# An antibody Fv against an HPr-rel-A system PqqD family protein

The target is a bacterial HPr-rel-A system PqqD family protein: METPQKLRDLAISESGFLFDPHTGATFTTNSVGMAILEGLREGISKQELVDRLHERFDVRGDDVVRDLGDFVHLLQRNDLVPHDFDLV

The starting Fv, numbered sequentially along each chain: VH: QVQLVQSGAEVKKPGASVKVSCKASGYTFTNHPINWVRQATGQGLEWMGGMYPHNGKTGYAQKFQGRVTMTTNTAISTAYMELSSLRSEDTAVYYCVRFGMDESKPLSPVTLDPWGQGTLVTVSS VL: QSVLTQPPSASGTPGQRVTISCSGSSSDIGKFSMSWYQQLPGTAPKLLIYSNNQRPSGVPDRFSGSKSGTSASLAIGGLQSEDEADYYCAAIRIFSDEWVVFGGGTRLTVL

In silico complex, binder last:
């Protein structure tokens, strides 16, 4: 899966601040959001990302799938990925 | 309710130092950097510097390098700004202000919110 | 000297629409999202607009923000006497040496 250029260009501080040079917006994220962003930038599959999150955060698998979908939606709403981006 | 409450007004002579405190409540103190902004009477807002409470990292505006020190006491959720070698042009209201973000969301824009009530420091001979 | 330039004053009559500009270089406004702060007389500044055009809860929809190129604008529709205040644009530049840059401020008078 090709990693969107916007995600590759995202600047991340050690303190969890994110800067999108394309829009000029500054965000924060939590540990789960950081793990999702790392997986997306690596280009791993949806299932591989779900498995990684389930194992790392000791959460139920169906909650992970929903939360991942919600996070991708937030990325789209904030122009951090293309509108038609879909995680497969 | 997120709140920043600052110490009271101070009157100082030129050459002295002042230390203003800013007590935070209603949020996880170490998650949000604190900024200090001053405003001379009838003048605009001037960023002085900021601090990351979780690791002590600071950033100071060049104008104040060498005169300003920003510290925290995380046990009591309090930030401090100390300005030394005071001059009459340092007479101003000093504000603390948090980088605001919604901790309940996995992705949140950063703002300056809330502001402390301000601390008037008067420097006169 | 501020890198973000605002007119020092603006005025309007009740019910009218007023705009306040904020201009800078492409390395400031062109690269960073803008926020706006309202400072009523004798009070601390209050967040009014963030992310160029977003309103926090409790801010009336007659306040709106926009950004185009190296210029940002705050618009106040349906002007009211309580809108008489100082208004500041700002950019958050957390990855630079100066984390926050303010405009010089605009004093709005309601005639």
């Amino acid at each position: 899966m090709e990693t969107p250029q916007k995600l590759r260009d995202l600047a991340i501080s050690e303190s969890g601040f994110l800067f999108d040079p394309h829009t000029g917006a500054t965000f924060t994220t939590n540990s789960v959001g950081m793990a999702i962003l790392e997986g997306l930038r690596e280009g791993i599959s949806k299932q591989e990302l779900v498995d990684r999150l389930h194992e790392r955060f000791d959460v139920r698998g169906d909650d992970v799938v929903r939360d991942l979908g919600d996070f991708v939606h937030l990325l789209q709403r904030n122009d951090l990925v293309p509108h038609d981006f879909d995680l497969v | 309710q997120v709140q920043l409450v600052q110490s009271g007004a101070e009157v100082k002579k030129p050459g002295a130092s002042v230390k203003v405190s800013c007590k935070a409540s209603g949020y996880t103190f170490t998650n949000h950097p604190i900024n200090w902004v001053r405003q001379a009477t009838g003048q605009g807002l001037e960023w002085m510097g900021g601090m990351y409470p979780h690791n002590g990292k600071t950033g100071y505006a060049q104008k104040f390098q060498g005169r300003v020190t920003m510290t925290t006491n995380t046990a009591i959720s309090t930030a401090y700004m100390e300005l030394s070698s005071l001059r009459s042009e340092d007479t101003a209201v000093y504000y603390c202000v948090r980088f605001g973000m919604d901790e309940s969301k996995p992705l949140s824009p950063v703002t300056l919110d809330p502001w402390g009530q301000g601390t008037l420091v008067t420097v006169s001979s | 000297q501020s890198v973000l330039t605002q007119p020092p004053s603006a005025s309007g009559t009740p019910g009218q629409r007023v705009t306040i500009s904020c201009s800078g270089s492409s390395s400031d406004i062109g690269k960073f999202s803008m926020s706006w702060y309202q400072q009523l007389p004798g009070t601390a500044p209050k967040l009014l607009i963030y992310s160029n055009n977003q309103r926090p809860s409790g801010v009336p929809d007659r306040f709106s923000g926009s950004k185009s190129g190296t210029s940002a604008s705050l618009a106040i529709g349906g002007l009211q006497s309580e809108d008489e205040a100082d208004y500041y644009c700002a950019a958050i530049r957390i990855f630079s040496d100066e984390w926050v840059v303010f405009g010089g401020g605009t004093r709005l008078t309601v005639l």

All structures and binding effects described here come from computation rather than measurement.

## The heavy-chain loops

Heavy-chain Met101, in CDR-H3, rests against the target's strand residues Phe17 and Thr28. What does an aromatic ring do here, as in Met101Tyr? The mutant scores about level with the starting design, which remains the baseline, our best design so far.

Tyr101 keeps Thr28 but leaves Phe17. Elsewhere, light-chain Ile92 gains packing and a backbone hydrogen bond with target Thr26, while heavy-chain His54 loses its hydrogen bond to target Ser15. These changes may offset one another.

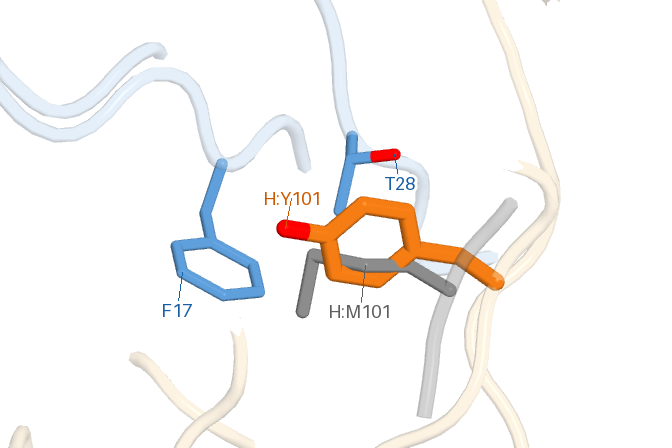
Heavy-chain Met101Tyr beside target Phe17 and Thr28, with the old side chain gray, the new one orange and the target's residues blue. These views use one predicted model apiece and draw its polar contacts as dashes; the description keeps to bonds found in a majority of the models.

Heavy-chain Pro106 touches the target's helical Phe71 and Leu74, and its backbone hydrogen-bonds to Thr29. How does the more flexible Pro106Leu fare? The calculation has no clear preference, so proline stays.

Leucine preserves the hydrogen bond and the Phe71 contact, trading Leu74 for Val32 and Asp67. Heavy-chain His54 loses its bond to target Ser15, and heavy-chain Leu107 loses target Leu80. The packing seems rearranged without being improved.

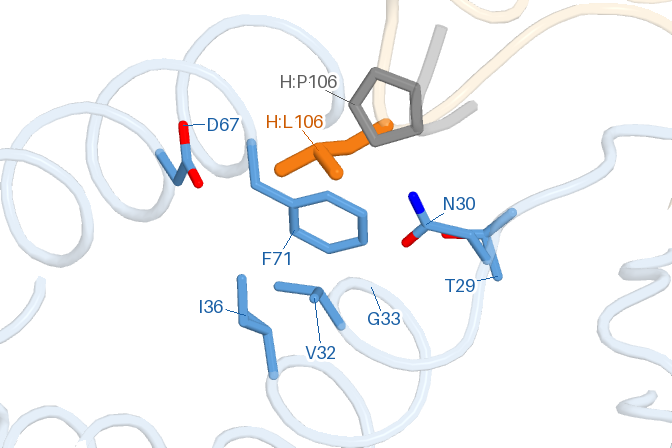
Heavy-chain Pro106Leu among target residues including Thr29, Val32, Asp67 and Phe71.

What about the same exchange at heavy-chain Pro109, which lies against target Phe27? Pro109Leu is favored by the calculation and enters the baseline. Leucine meets the same ring, and the gain comes despite loss of the bond from heavy-chain His54 to target Ser15. Perhaps it fits Phe27 better, or relaxes the loop's backbone.

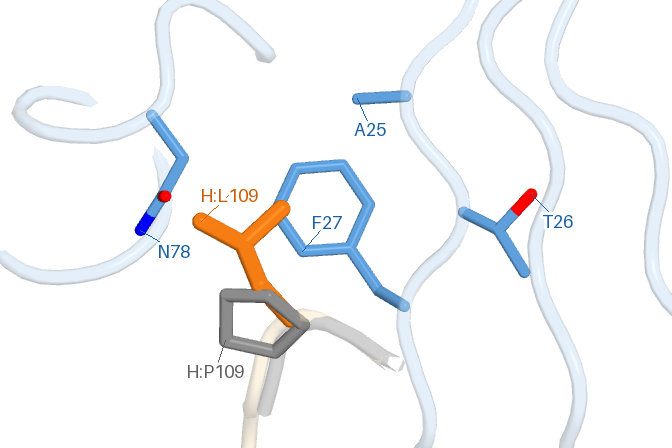
Heavy-chain Pro109Leu with target Ala25, Thr26, Phe27 and Asn78.

In this baseline, heavy-chain Tyr52 of CDR-H2 contacts target Phe17. What happens when Tyr52Phe removes its hydroxyl? The design scores below the baseline, and tyrosine is kept. Phenylalanine touches Ser15 as well as Phe17, so the contacts do not explain the drop.

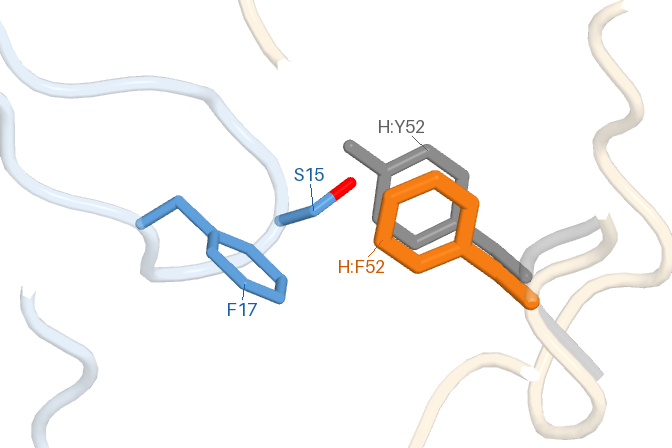
Heavy-chain Tyr52Phe next to target Ser15 and Phe17.

## CDR-L1 and CDR-H3

Light-chain Phe32, in CDR-L1, leans on target Phe19. Does adding a hydroxyl through Phe32Tyr matter? This mutation scores above the baseline and is carried forward alongside heavy-chain Leu109. The ring still meets Phe19, with no new partner. A polar tip may suit a partly exposed site, though the contacts cannot settle this.

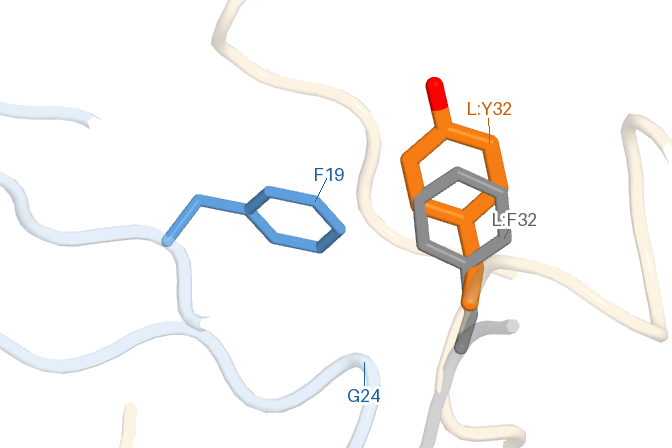
Light-chain Phe32Tyr with target Phe19 and Gly24.

Back at heavy-chain Pro106, against target Phe71 and Leu74, what does the unbranched side chain of Pro106Met offer? The result is roughly a tie, and the baseline stands. Methionine holds Phe71 and the backbone bond to Thr29 but gives up Leu74. Proline, leucine and methionine all share those retained contacts, which may be what counts here.

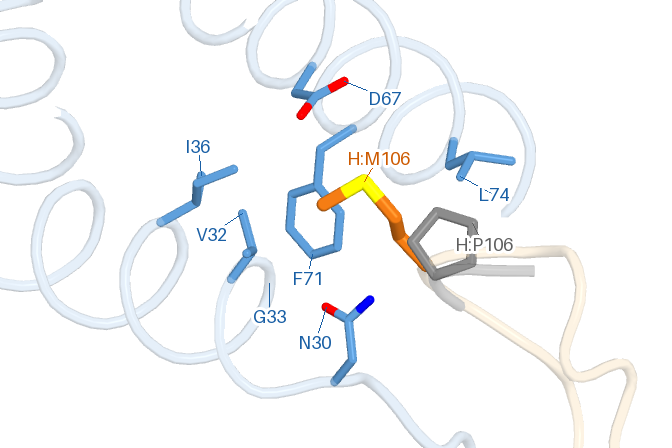
Heavy-chain Pro106Met near target residues including Val32, Asp67, Phe71 and Leu74.

Light-chain Ser33 hydrogen-bonds to the backbone of target Gly24 through both its own backbone and its hydroxyl. How does the much larger Ser33Tyr compare? It is disfavored by the calculation, so serine remains.

Tyrosine keeps the backbone pairing and spreads over target Thr23, Gly24 and Ala25, but the side-chain hydrogen bond is gone. The added surface apparently does not repay the loss of a well-placed small hydroxyl.

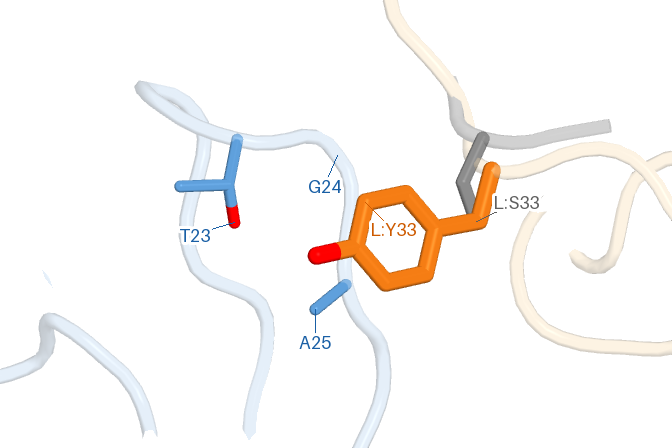
Light-chain Ser33Tyr alongside target Thr23, Gly24 and Ala25.

What if heavy-chain Met101Gly removes the side chain that touches target Phe17 and Thr28? The design scores about the same as the baseline, which keeps methionine.

Glycine only grazes Thr28. However, heavy-chain Phe99 now reaches Phe17 and heavy-chain Ser108 adds a backbone hydrogen bond to Thr28, while heavy-chain Leu107 loses target Leu80. Neighboring residues may be compensating for the missing side chain.

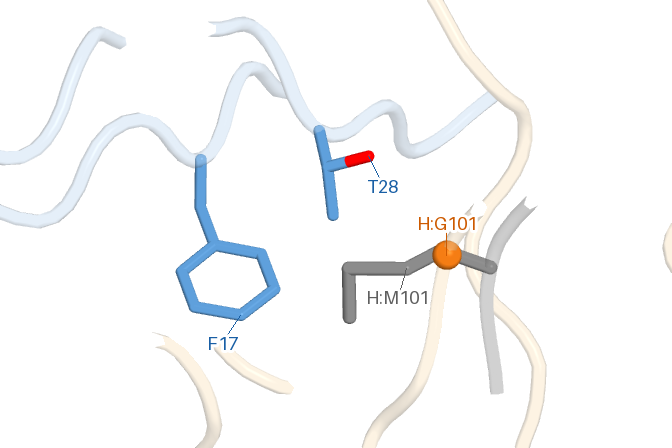
Heavy-chain Met101Gly with target Phe17 and Thr28.

Heavy-chain Leu107 sits among target Phe27, Leu74, Asn78 and Leu80, where strand and helix meet. What comes of Leu107Asn, similar in size but polar? It scores far below the baseline and is dropped.

The mutant cannot be placed reliably on the target, so its contacts are unknown. An amide in this mostly hydrophobic pocket would probably shed water without finding enough hydrogen bonds in return.

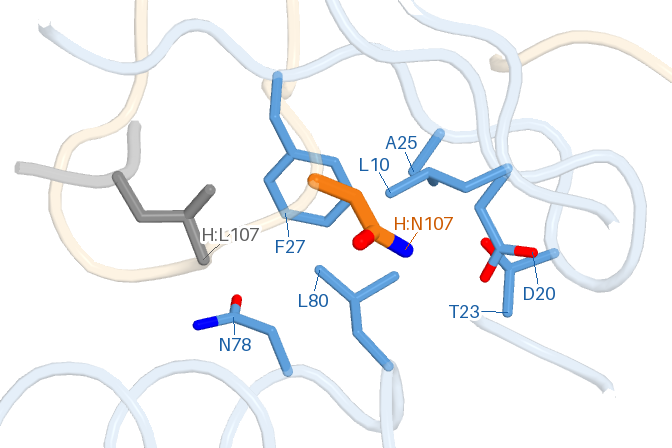
Heavy-chain Leu107Asn laid onto the earlier design's pose, near target residues including Phe27, Asn78 and Leu80.

## The light-chain loops

Light-chain Ile92, in CDR-L3, only brushes target Thr26. Does trimming a carbon with Ile92Val make a difference? The calculation disfavors it, and isoleucine stays. Valine's contact with Thr26 is just as marginal, so the cost may lie in how the residue supports the antibody's own loops.

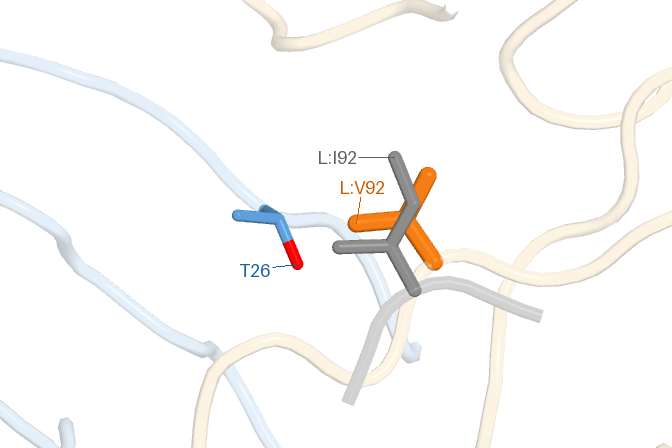
Light-chain Ile92Val beside target Thr26.

Light-chain Phe95 lies across the target's strands, touching Ala11, Ile12, Ser13, Phe17, Leu18 and Phe19. How does Phe95Ile do, still hydrophobic but without the ring? It is strongly disfavored and set aside. No dependable model of the complex emerges. A short, branched side chain plausibly cannot cover the surface that a flat ring does.

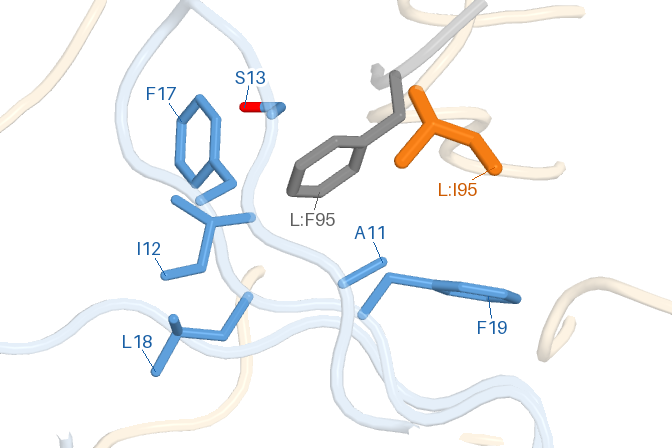
Light-chain Phe95Ile with target Ala11, Ile12, Ser13, Phe17, Leu18 and Phe19.

And what of a larger ring on that same patch, light-chain Phe95Trp? This scores below the baseline, a milder setback than isoleucine, and phenylalanine is retained. Tryptophan reaches the same target residues, while heavy-chain Tyr52 loses the contact it has with target Ser15 in the current baseline. An aromatic face seems to preserve the arrangement, but the extra bulk may disturb the fit.

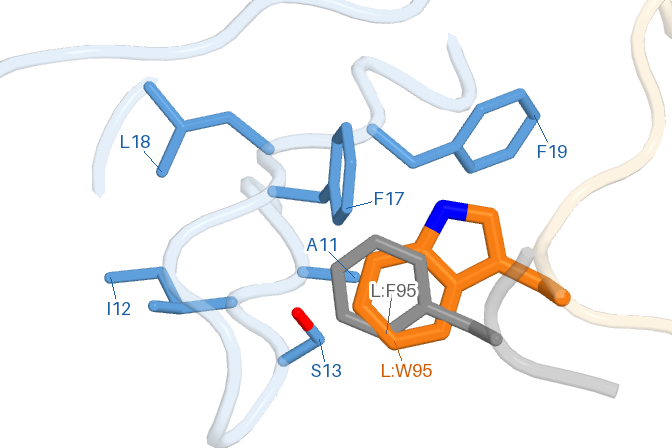
Light-chain Phe95Trp with target Ala11, Ile12, Ser13, Phe17, Leu18 and Phe19.

Light-chain Lys31 makes only glancing contact with target Phe19 and Gly24. What follows when Lys31Val shortens it and removes its charge? The mutation is neither favored nor disfavored, leaving lysine in place. Valine skims Thr23 and Gly24, consistent with a rim position that contributes little through either side chain.

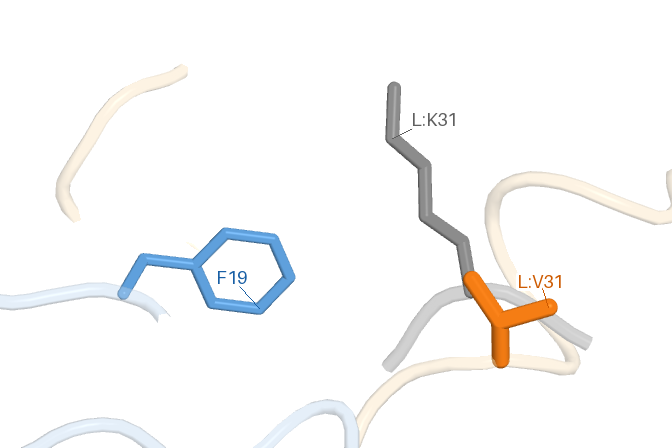
Light-chain Lys31Val near target Phe19.

## Around target Phe17, Thr26 and Thr28

Heavy-chain Val110 nestles against target Phe17, Thr26 and Phe27, and pairs its backbone with that of Thr26. What does Val110Tyr do here? It scores far below the baseline and is not kept. The calculation finds no trustworthy placement for this mutant. Valine suits strand-like pairing, and a bulky ring could push the backbones apart.

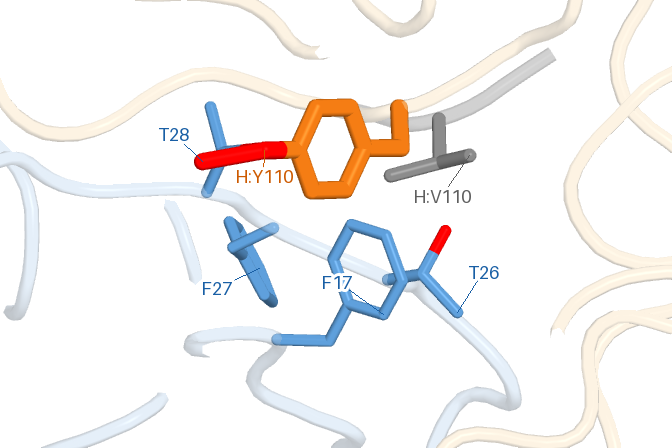
Heavy-chain Val110Tyr with target Phe17, Thr26, Phe27 and Thr28.

Light-chain Ile92 hardly reaches target Thr26. What if Ile92Leu keeps its size and moves its branch? Leucine is disfavored, so the baseline is unchanged. It too makes little contact with Thr26. Since both valine and leucine fall short, isoleucine's particular shape may matter within the antibody; the target contacts offer no explanation.

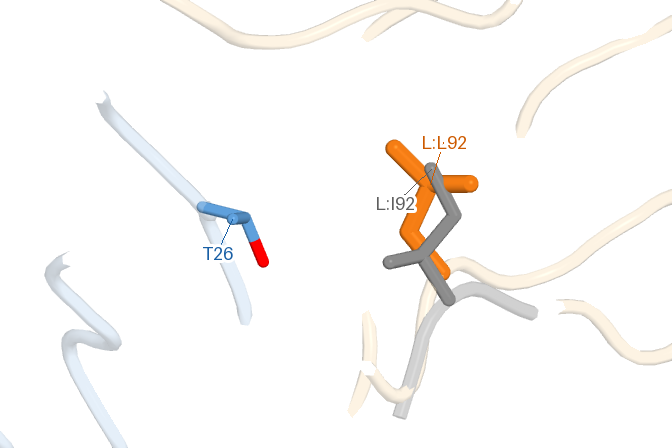
Light-chain Ile92Leu beside target Thr26.

Light-chain Ile94 presses against target Phe17. How does the long, positively charged side chain of Ile94Arg fare by that ring? The calculation strongly disfavors it, and isoleucine stays.

Arginine scarcely meets Phe17, and neighboring light-chain Phe95 loses target Leu18. Although arginine can stack on aromatic rings, here it appears to sacrifice hydrophobic packing and unsettle its neighbor.

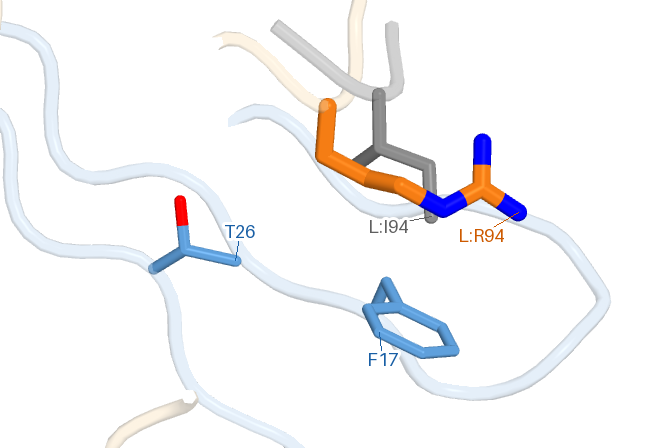
Light-chain Ile94Arg with target Phe17 and Thr26.

Heavy-chain Met101 still touches target Phe17 and Thr28. What does Met101Tyr do in a baseline carrying heavy-chain Leu109 and light-chain Tyr32? It scores far above that baseline and is adopted.

As in the first round, tyrosine contacts Thr28 and leaves Phe17, so its own contacts do not explain the gain. The mutations adopted in between may position the loops to accommodate the ring, but neither is tested alone with it.

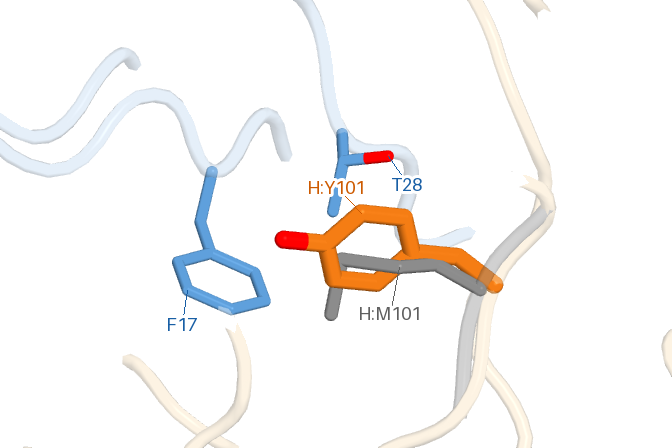
Heavy-chain Met101Tyr beside target Phe17 and Thr28.

## The whole interface

The best design combines heavy-chain Met101Tyr and Pro109Leu with light-chain Phe32Tyr. It scores far above the start, and its interface is predicted with confidence.

Its sequence: VH: QVQLVQSGAEVKKPGASVKVSCKASGYTFTNHPINWVRQATGQGLEWMGGMYPHNGKTGYAQKFQGRVTMTTNTAISTAYMELSSLRSEDTAVYYCVRFGYDESKPLSLVTLDPWGQGTLVTVSS VL: QSVLTQPPSASGTPGQRVTISCSGSSSDIGKYSMSWYQQLPGTAPKLLIYSNNQRPSGVPDRFSGSKSGTSASLAIGGLQSEDEADYYCAAIRIFSDEWVVFGGGTRLTVL

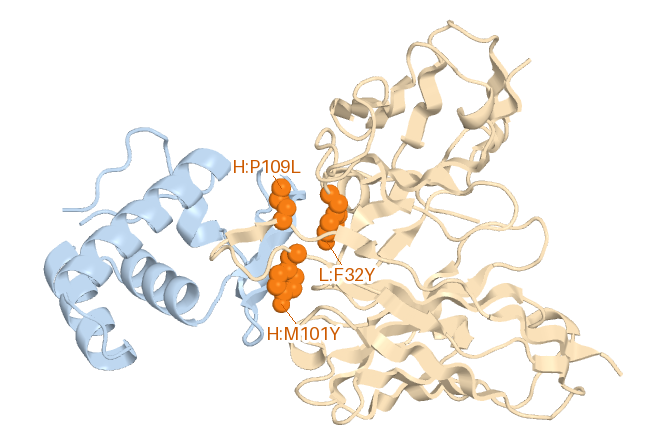
The final complex, with the target pale blue, the binder pale orange and the side chains that differ from the start as orange spheres.

What, then, does this target want? The predictions favor closely fitted hydrophobic side chains over its strands and the adjoining helix: phenylalanine at light-chain 95, isoleucine at light-chain 94, leucine at heavy-chain 107 and a compact valine at heavy-chain 110. Backbone hydrogen bonds align this surface, joining light-chain Ser33 and heavy-chain Val110 and Ser108 to target Gly24, Thr26 and Thr28, respectively.

Around that core, they favor leucine at heavy-chain 109, isoleucine at light-chain 92, and tyrosine at light-chain 32 and heavy-chain 52. Tyrosine at heavy-chain 101 is neutral at the start but strongly favored with the other adopted mutations present. Heavy-chain 106 and light-chain 31 tolerate the replacements tried.

The largest predicted penalties mark what to avoid: a polar residue at heavy-chain 107, bulk at heavy-chain 110, arginine at light-chain 94 and loss of the ring at light-chain 95. Enlarging that ring, or replacing the small hydrogen-bonding serine at light-chain 33 with tyrosine, is also disfavored.